Substitutions in a minibinder against the Acinetobacter baumannii polymer-forming cytoskeletal protein

The target was the polymer-forming cytoskeletal protein of Acinetobacter baumannii.

Target sequence: MIQRFLKLFNRKPSEIKINGKSYHGSNVVIQDDGIFIDGGCVQGLSPKIEVVINGDCDSVDTTSGNVRIEGNVGDISTVSGNVTCGDVTGDIETVTGDVRARVIKGDIETLSGDVTTR

Starting binder: SKKEAMHRRLLTAIDEYQRALHDKLVKNYPDRVNYDLVDEFERISKDVEKELAKPGLSEEQLKEIAKKEKRMFQIYDEIKEEALN

Co-folded model of the target and the binder:
Amino acid sequence: MIQRFLKLFNRKPSEIKINGKSYHGSNVVIQDDGIFIDGGCVQGLSPKIEVVINGDCDSVDTTSGNVRIEGNVGDISTVSGNVTCGDVTGDIETVTGDVRARVIKGDIETLSGDVTTR
Amino acid sequence: SKKEAMHRRLLTAIDEYQRALHDKLVKNYPDRVNYDLVDEFERISKDVEKELAKPGLSEEQLKEIAKKEKRMFQIYDEIKEEALN
């Protein structure tokens, strides 16, 4: 029991690069008025948002910012931002943004965004 | 249902972008906002909201509305880039 509990808490946060600046965390929210990592605001309004996650992450929620995840991801939610990643272990929800993933294990809800495997 | 979820996502996306445009960009950068693009954004937004208010929308109709929203969001991105650059 204690060994399983410690494994859950030993996940390393991944490097998250936002417009070339490096941060660390597991949950990314990209909105027009800010970018939040694990609930903490790391950037305000920016004319262009490019996000690269070097590793796994638990969730990505983006409005219009594009996100590239080198590893696997839990849940993905996007309005118009495009997301590219490895395996999706959770659910995908998109309005118009496209999602490219390797393997998708959870549910997919899309309106006009393409969700494709590579 | 899937159509109800799609309809809700379309409405919440418009609301999010309307707030971003007016409460953030126009409020904070009034001299840097391209108002011709704001006018185009508002025309599409009004058309989309009118279509979303109709009863009995099919999945295909919702997909066509989503294409208009995608164009609307592209216009927002141009407004933001111009205002913040």

All structures and binding outcomes here were computed, and none was measured in an assay.

1. Y17Q and L25Q changed helix 1 of the starting design, the first reference. Y17 lay against target T63 and hydrogen-bonded to S80, while L25 grazed target L45. The variant's predicted interaction lost strength against the reference. It could not be placed reliably on the target. Both substitutions removed nonpolar surface, and either could have been responsible.

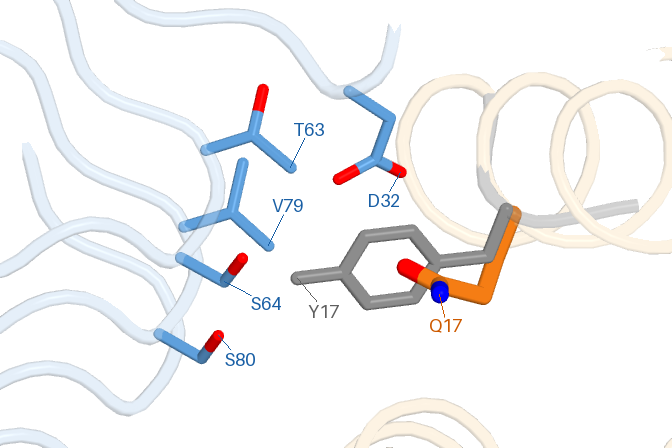
Y17Q near target D32, T63, S64, V79 and S80, with the old side chain gray, the new one orange and target residues blue. In every panel, a dashed line is a polar contact in that particular model; the text goes by what most predictions agree on, which may be fewer bonds.

2. M6R replaced a helix 1 methionine resting on target L111. The prediction left binding essentially unchanged, and the reference stayed. R6 hydrogen-bonded to the backbone of target T110, and binder K2 gained contact with target E109. These gains may have offset the lost hydrophobic contact.

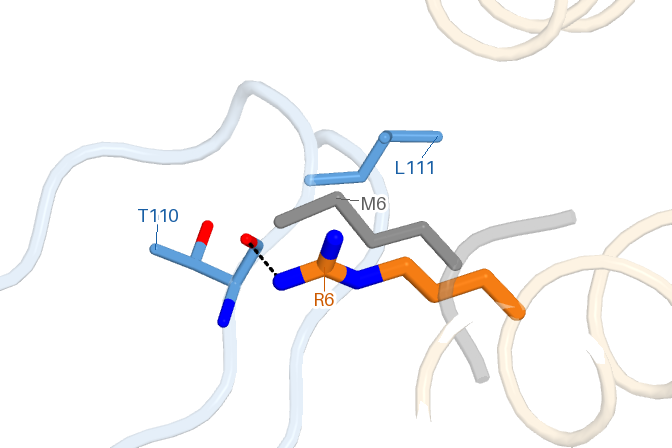
M6R beside target T110 and L111.

3. R9E reversed the charge of a helix 1 arginine that hydrogen-bonded to the backbone of target T78 and lay across E93 and V95. Relative to the reference, it made the predicted interaction weaker. No dependable pose emerged. Glutamate cannot donate that hydrogen bond and would probably be repelled by target E93.

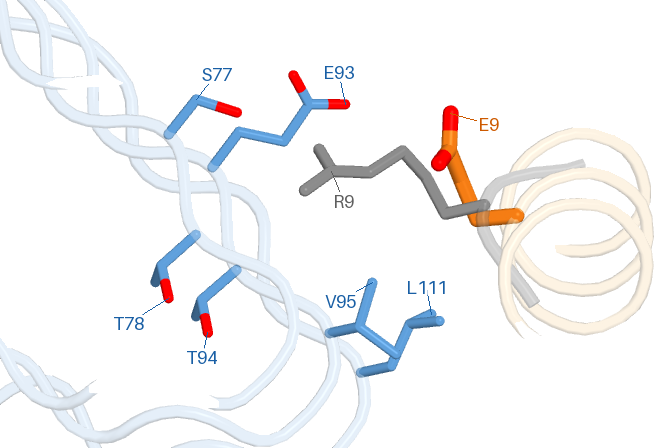
R9E near target S77, T78, E93 and V95.

4. R9Y replaced the same arginine, alongside A13T, one turn away, where alanine lightly touched target V79. The modelled interaction lost strength against the reference, and the binder's placement became uncertain. As with glutamate, the missing positive charge near target E93 was a plausible cause, although threonine might also have crowded V79.

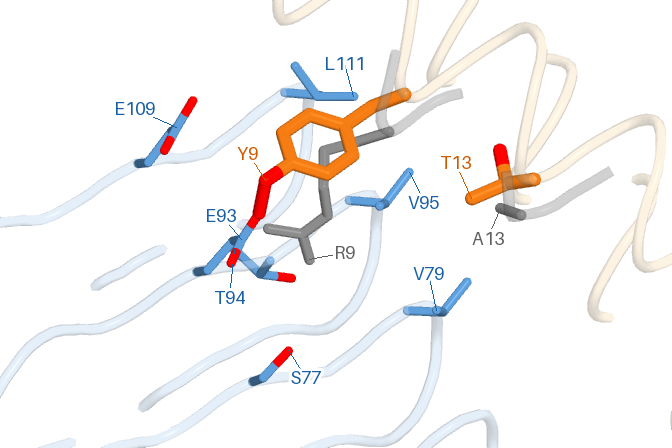
R9Y and A13T near target V79, E93 and V95.

5. Y76Q removed a helix 3 ring that rested against target D32. Binding was predicted to suffer, and no convincing complex formed. The flexible glutamine probably could not replace the broad, rigid surface that tyrosine offered this loop.

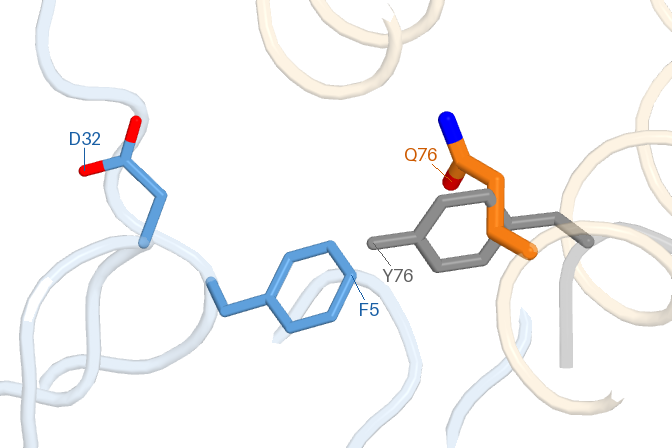
Y76Q with target F5 and D32.

6. K24Y replaced a helix 1 lysine touching target D33. It made the predicted interaction neither stronger nor weaker, so the starting design remained the reference. Y24 spread over target D32, D33 and L45. The wider contact may have compensated for losing a positive charge beside the aspartates.

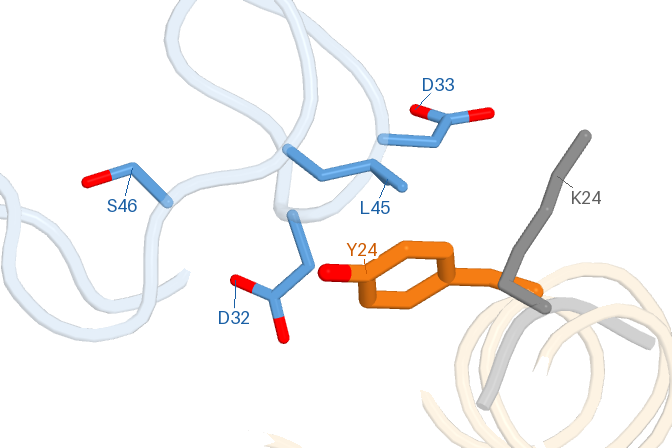
K24Y among target D32, D33, L45 and S46.

7. D47E and F73H came together. Binder D47, in helix 2, had no steady target contact, while F73, in helix 3, lay on target V79 and S80. The predicted interaction gained strength, and this variant became the reference. H73 met target S64 and hydrogen-bonded to it, while binder E47 stayed off the interface. Binder K2 gained a hydrogen bond to the target T110 backbone and M6 reached target T94 and V95, although binder L10 left target L111 and K70 left T96. A polar ring plausibly suited these serine-bearing loops, but F73H was not tested alone.

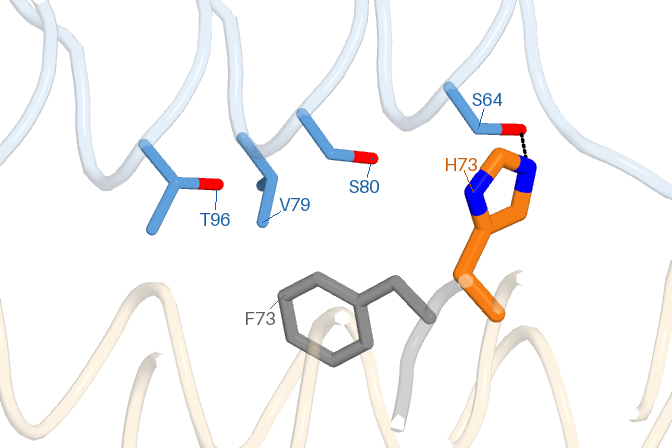
F73H near target S64, V79, S80 and T96.

8. K24F changed the lysine beside target D33 again. Binding was predicted to be compromised. F24 touched only target L45. Unlike lysine or tyrosine, phenylalanine has no polar tip to offer the aspartates, which may explain the loss, though tyrosine had been tried in an earlier background.

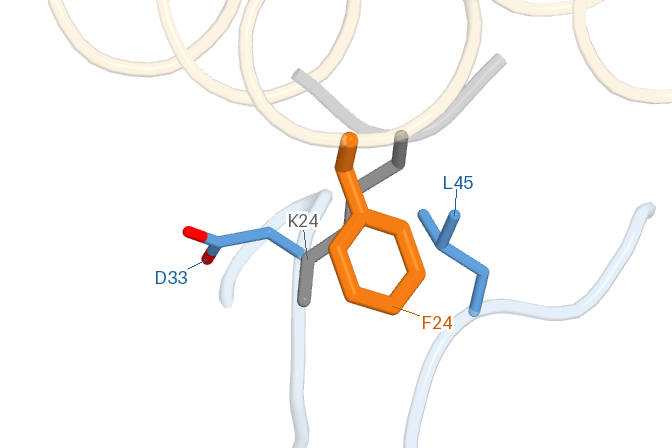
K24F with target D33 and L45.

9. E16L and L62F changed helices 1 and 3. E16 touched target Q31 and T63 and hydrogen-bonded to the latter, while L62 rested on target L111. The pair made the predicted interaction much weaker than the reference's, with no reliable pose. Leucine could not keep the hydrogen bond, and phenylalanine may have been too bulky beside L111; their effects could not be separated.

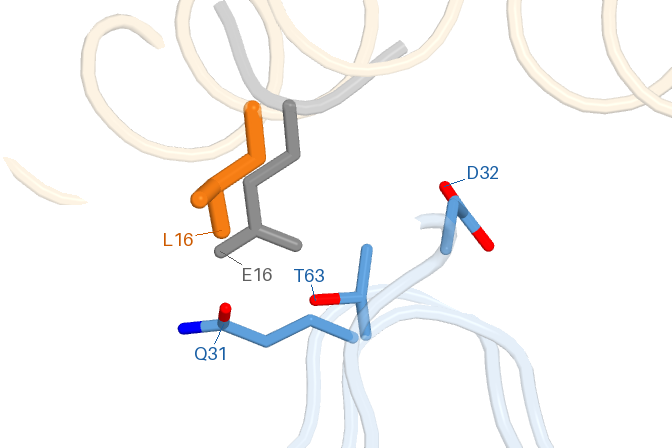
E16L near target Q31, D32 and T63.

10. K2E and L10P both fell in helix 1, where K2 hydrogen-bonded to the target T110 backbone and L10 lay against target V95. The modelled interaction lost a great deal of strength, and the binder found no settled position. Proline probably disrupted the helix, while glutamate would have brought negative charge near target E109. Either might have sufficed.

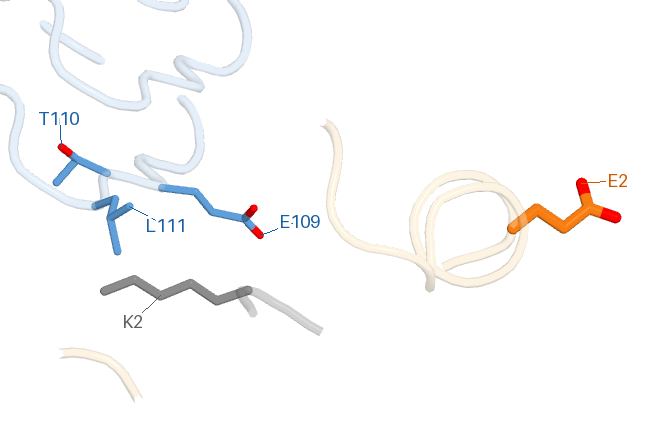
K2E, laid onto the earlier design's pose, near target E109, T110 and L111.

11. E16N shortened the glutamate touching target Q31 and T63, while E81T changed a helix 3 residue without steady target contact. Binding was predicted to improve, and both entered the reference. N16 kept the hydrogen bond to T63, T81 made no steady contact, and binder R8 gained a salt bridge with target E93. Preserving that hydrogen bond while shedding negative charge may have helped on this acidic surface.

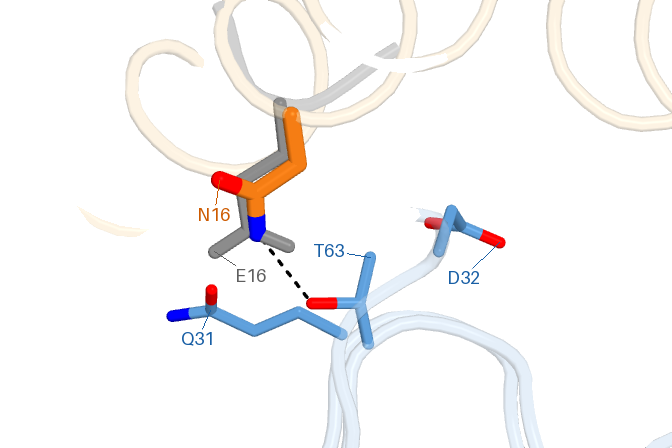
E16N near target Q31, D32 and T63.

12. R19I replaced a helix 1 arginine salt-bridged to target D33, and E59L replaced a helix 3 glutamate that brushed target L111. Together they made the predicted interaction far weaker. No trustworthy pose remained. Losing a positive partner for D33 was one possible cause, but E59L could also have contributed.

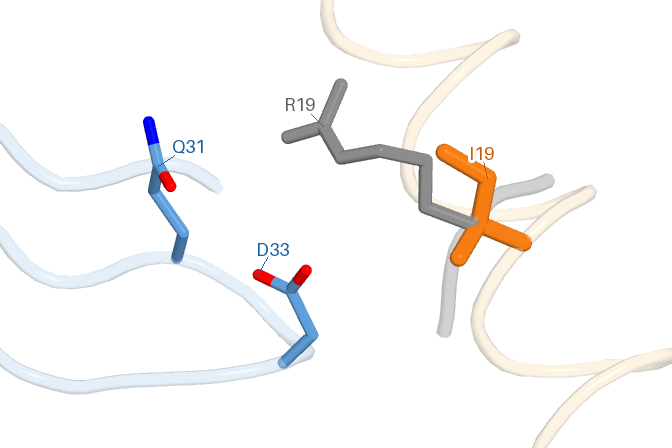
R19I with target Q31 and D33.

13. Y17M replaced the tyrosine now lying against target D32 and T63. The computed interaction gained strength, and the variant became the reference. The backbone of M17 hydrogen-bonded to D32. Binder H73 gained a hydrogen bond to target D32 and contact with T63, and binder K24 formed a salt bridge with target D33. The salt bridges from binder R8 and R19 disappeared, as did M6's contact with target T94. The slimmer methionine probably let the D32 loop settle closer while keeping nonpolar character that the earlier glutamine lacked.

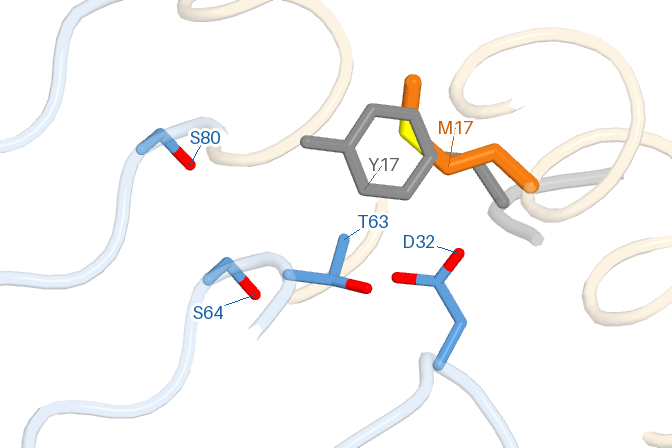
Y17M near target D32, T63, S64 and S80.

14. M17Y, H73F and T81E restored the starting residues at these positions. M17 and H73 had been hydrogen-bonded to target D32, H73 also touched target T63, S64 and V79, and T81 by now bonded to the target P47 backbone. Predicted binding was badly compromised. Y17 met target T63 and bonded to S64, F73 returned to target V79 and S80, and E81 formed a salt bridge with target K48. Peripheral contacts also shifted, with binder K2 and L62 letting go. The new interactions apparently could not replace the hydrogen bonds to D32.

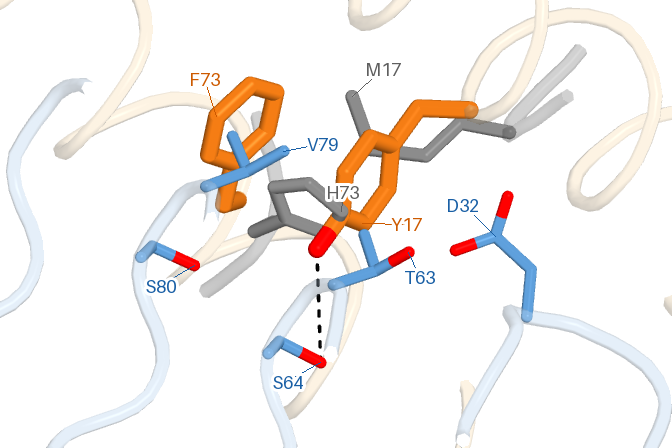
H73F and M17Y near target D32, T63, S64, V79 and S80.

15. H73F and T81E replaced the same partners of target D32 and P47, this time with M17 retained. Relative to the reference, they made the predicted interaction much weaker. F73 covered target T63, S64, V79 and S80, E81 only skimmed target P47 and K48, and binder N85 reached that proline. Both H73's and M17's hydrogen bonds to D32 were gone, suggesting that histidine had supported its neighbor's contact too.

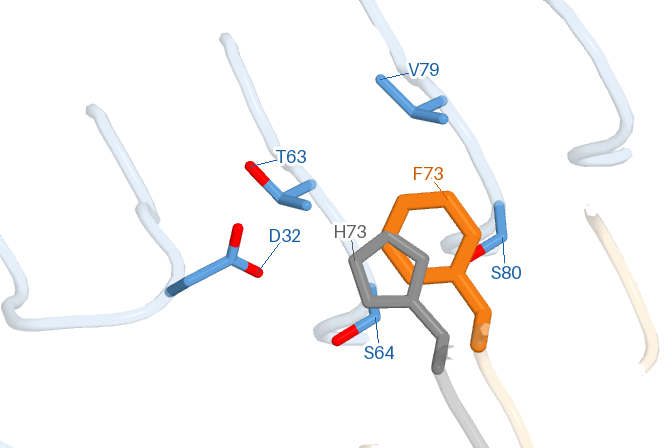
H73F near target D32, T63, S64, V79 and S80.

16. K24A, L25F and H73F changed the salt-bridge partner of target D33, a leucine resting on target L45, and the histidine bonded to target D32. The predicted interaction lost much of the reference's strength, and no pose could be trusted. Stripping polar partners from both aspartates was a likely cause, though the bulkier F25 may have added to it.

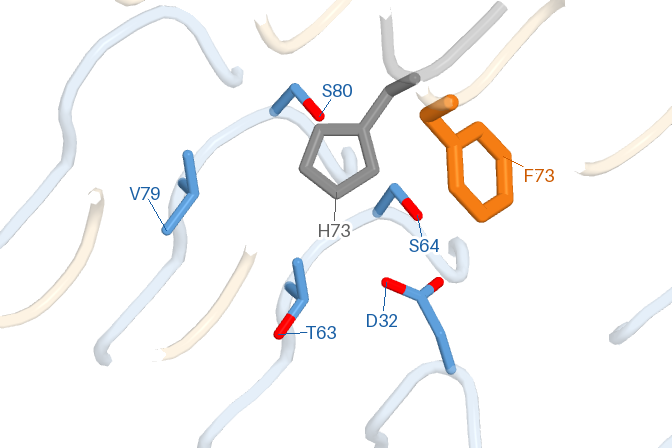
H73F with target D32, T63, S64, V79 and S80.

17. A5L, R32K and T81E were combined. A5, in helix 1, grazed target E93; binder R32, in a loop, had no steady target contact; and T81 bonded to the target P47 backbone. Binding was predicted to improve, and all three were carried forward. L5 and binder R9 settled against E93, and binder D77 gained a hydrogen bond to target S64. K32 stayed clear of the target, and E81 scarcely reached target P47 and K48. Leucine's extra surface may have helped, though it was not isolated. The presence of T81E here pointed to H73F as the likelier cause of the earlier losses.

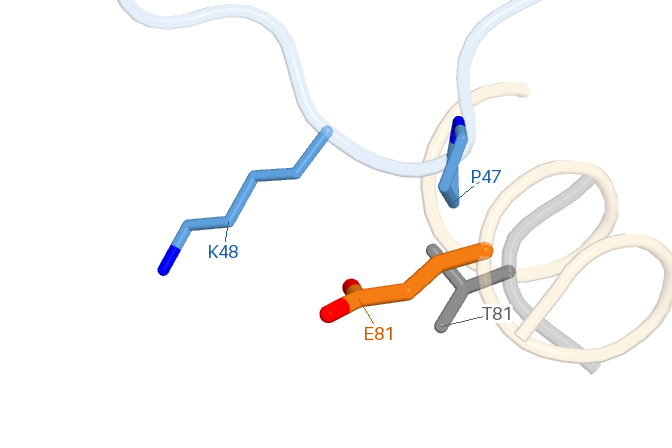
T81E beside target P47 and K48.

18. L5Q and A20L changed helix 1, where L5 lay on target E93 and A20 on target D32. They made the predicted interaction far weaker than the reference's. Q5 kept only slight contact with E93, while L20 pressed on target D32 and D33. Binder K80 gained contact with target L45 and P47, but M17's hydrogen bond, K24's salt bridge and A13's contact with target V79 were lost. Leucine probably wedged the helix away from the aspartate loop, although L5Q may have shared the blame.

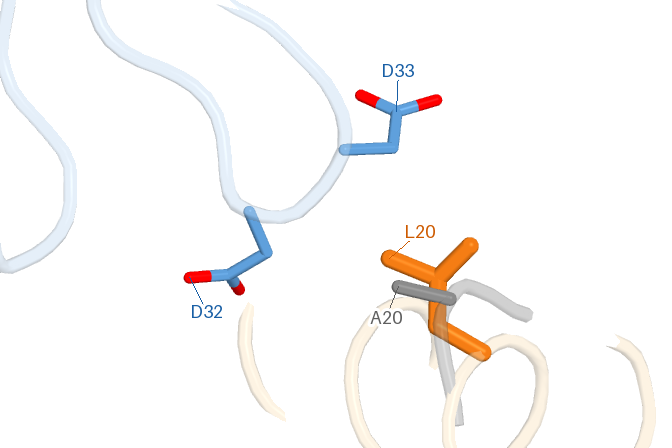
A20L beside target D32 and D33.

Variant 17 was the best overall, with a confidently modelled interface and predicted binding far better than the start's. It carried A5L, E16N, Y17M, R32K, D47E and F73H.

Final binder: SKKELMHRRLLTAIDNMQRALHDKLVKNYPDKVNYDLVDEFERISKEVEKELAKPGLSEEQLKEIAKKEKRMHQIYDEIKEEALN

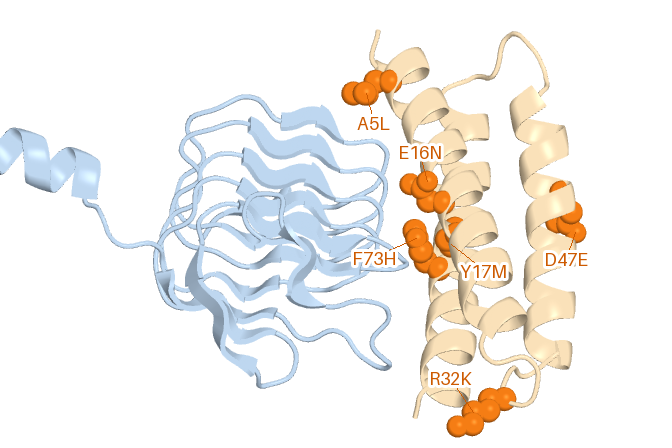
The final complex, with the target pale blue, the binder pale orange and side chains that differ from the start as orange spheres.

The predictions favored a binder that used helices 1 and 3 to give the target's D32 and D33 close polar partners. That meant histidine at binder position 73, which also bonded to target S80, along with methionine at 17, a small residue at 20, lysine at 24 and tyrosine at 76. Target T63 and S64 likewise suited hydrogen-bonding side chains, such as binder N16 and D77.

Along the target's strands, the models favored arginine at binder position 9 for target S77 and E93, with leucine at 5 alongside and lysine at 2 for the target T110 backbone. Aliphatic side chains covered the nonpolar patches: binder M6, L10 and L62 on target V95 and L111, A13 on V79, and L25 and L84 on L45. Binder positions 32 and 47 lay outside the interface, and 81 showed no clear preference.

The clearest things to avoid, on these predictions, were glutamate at 9, phenylalanine at 24 and glutamine at 76, each tested alone. Phenylalanine at 73, bulk at 20 and proline within helix 1 also looked unfavorable, though each was seen to lose only alongside other substitutions.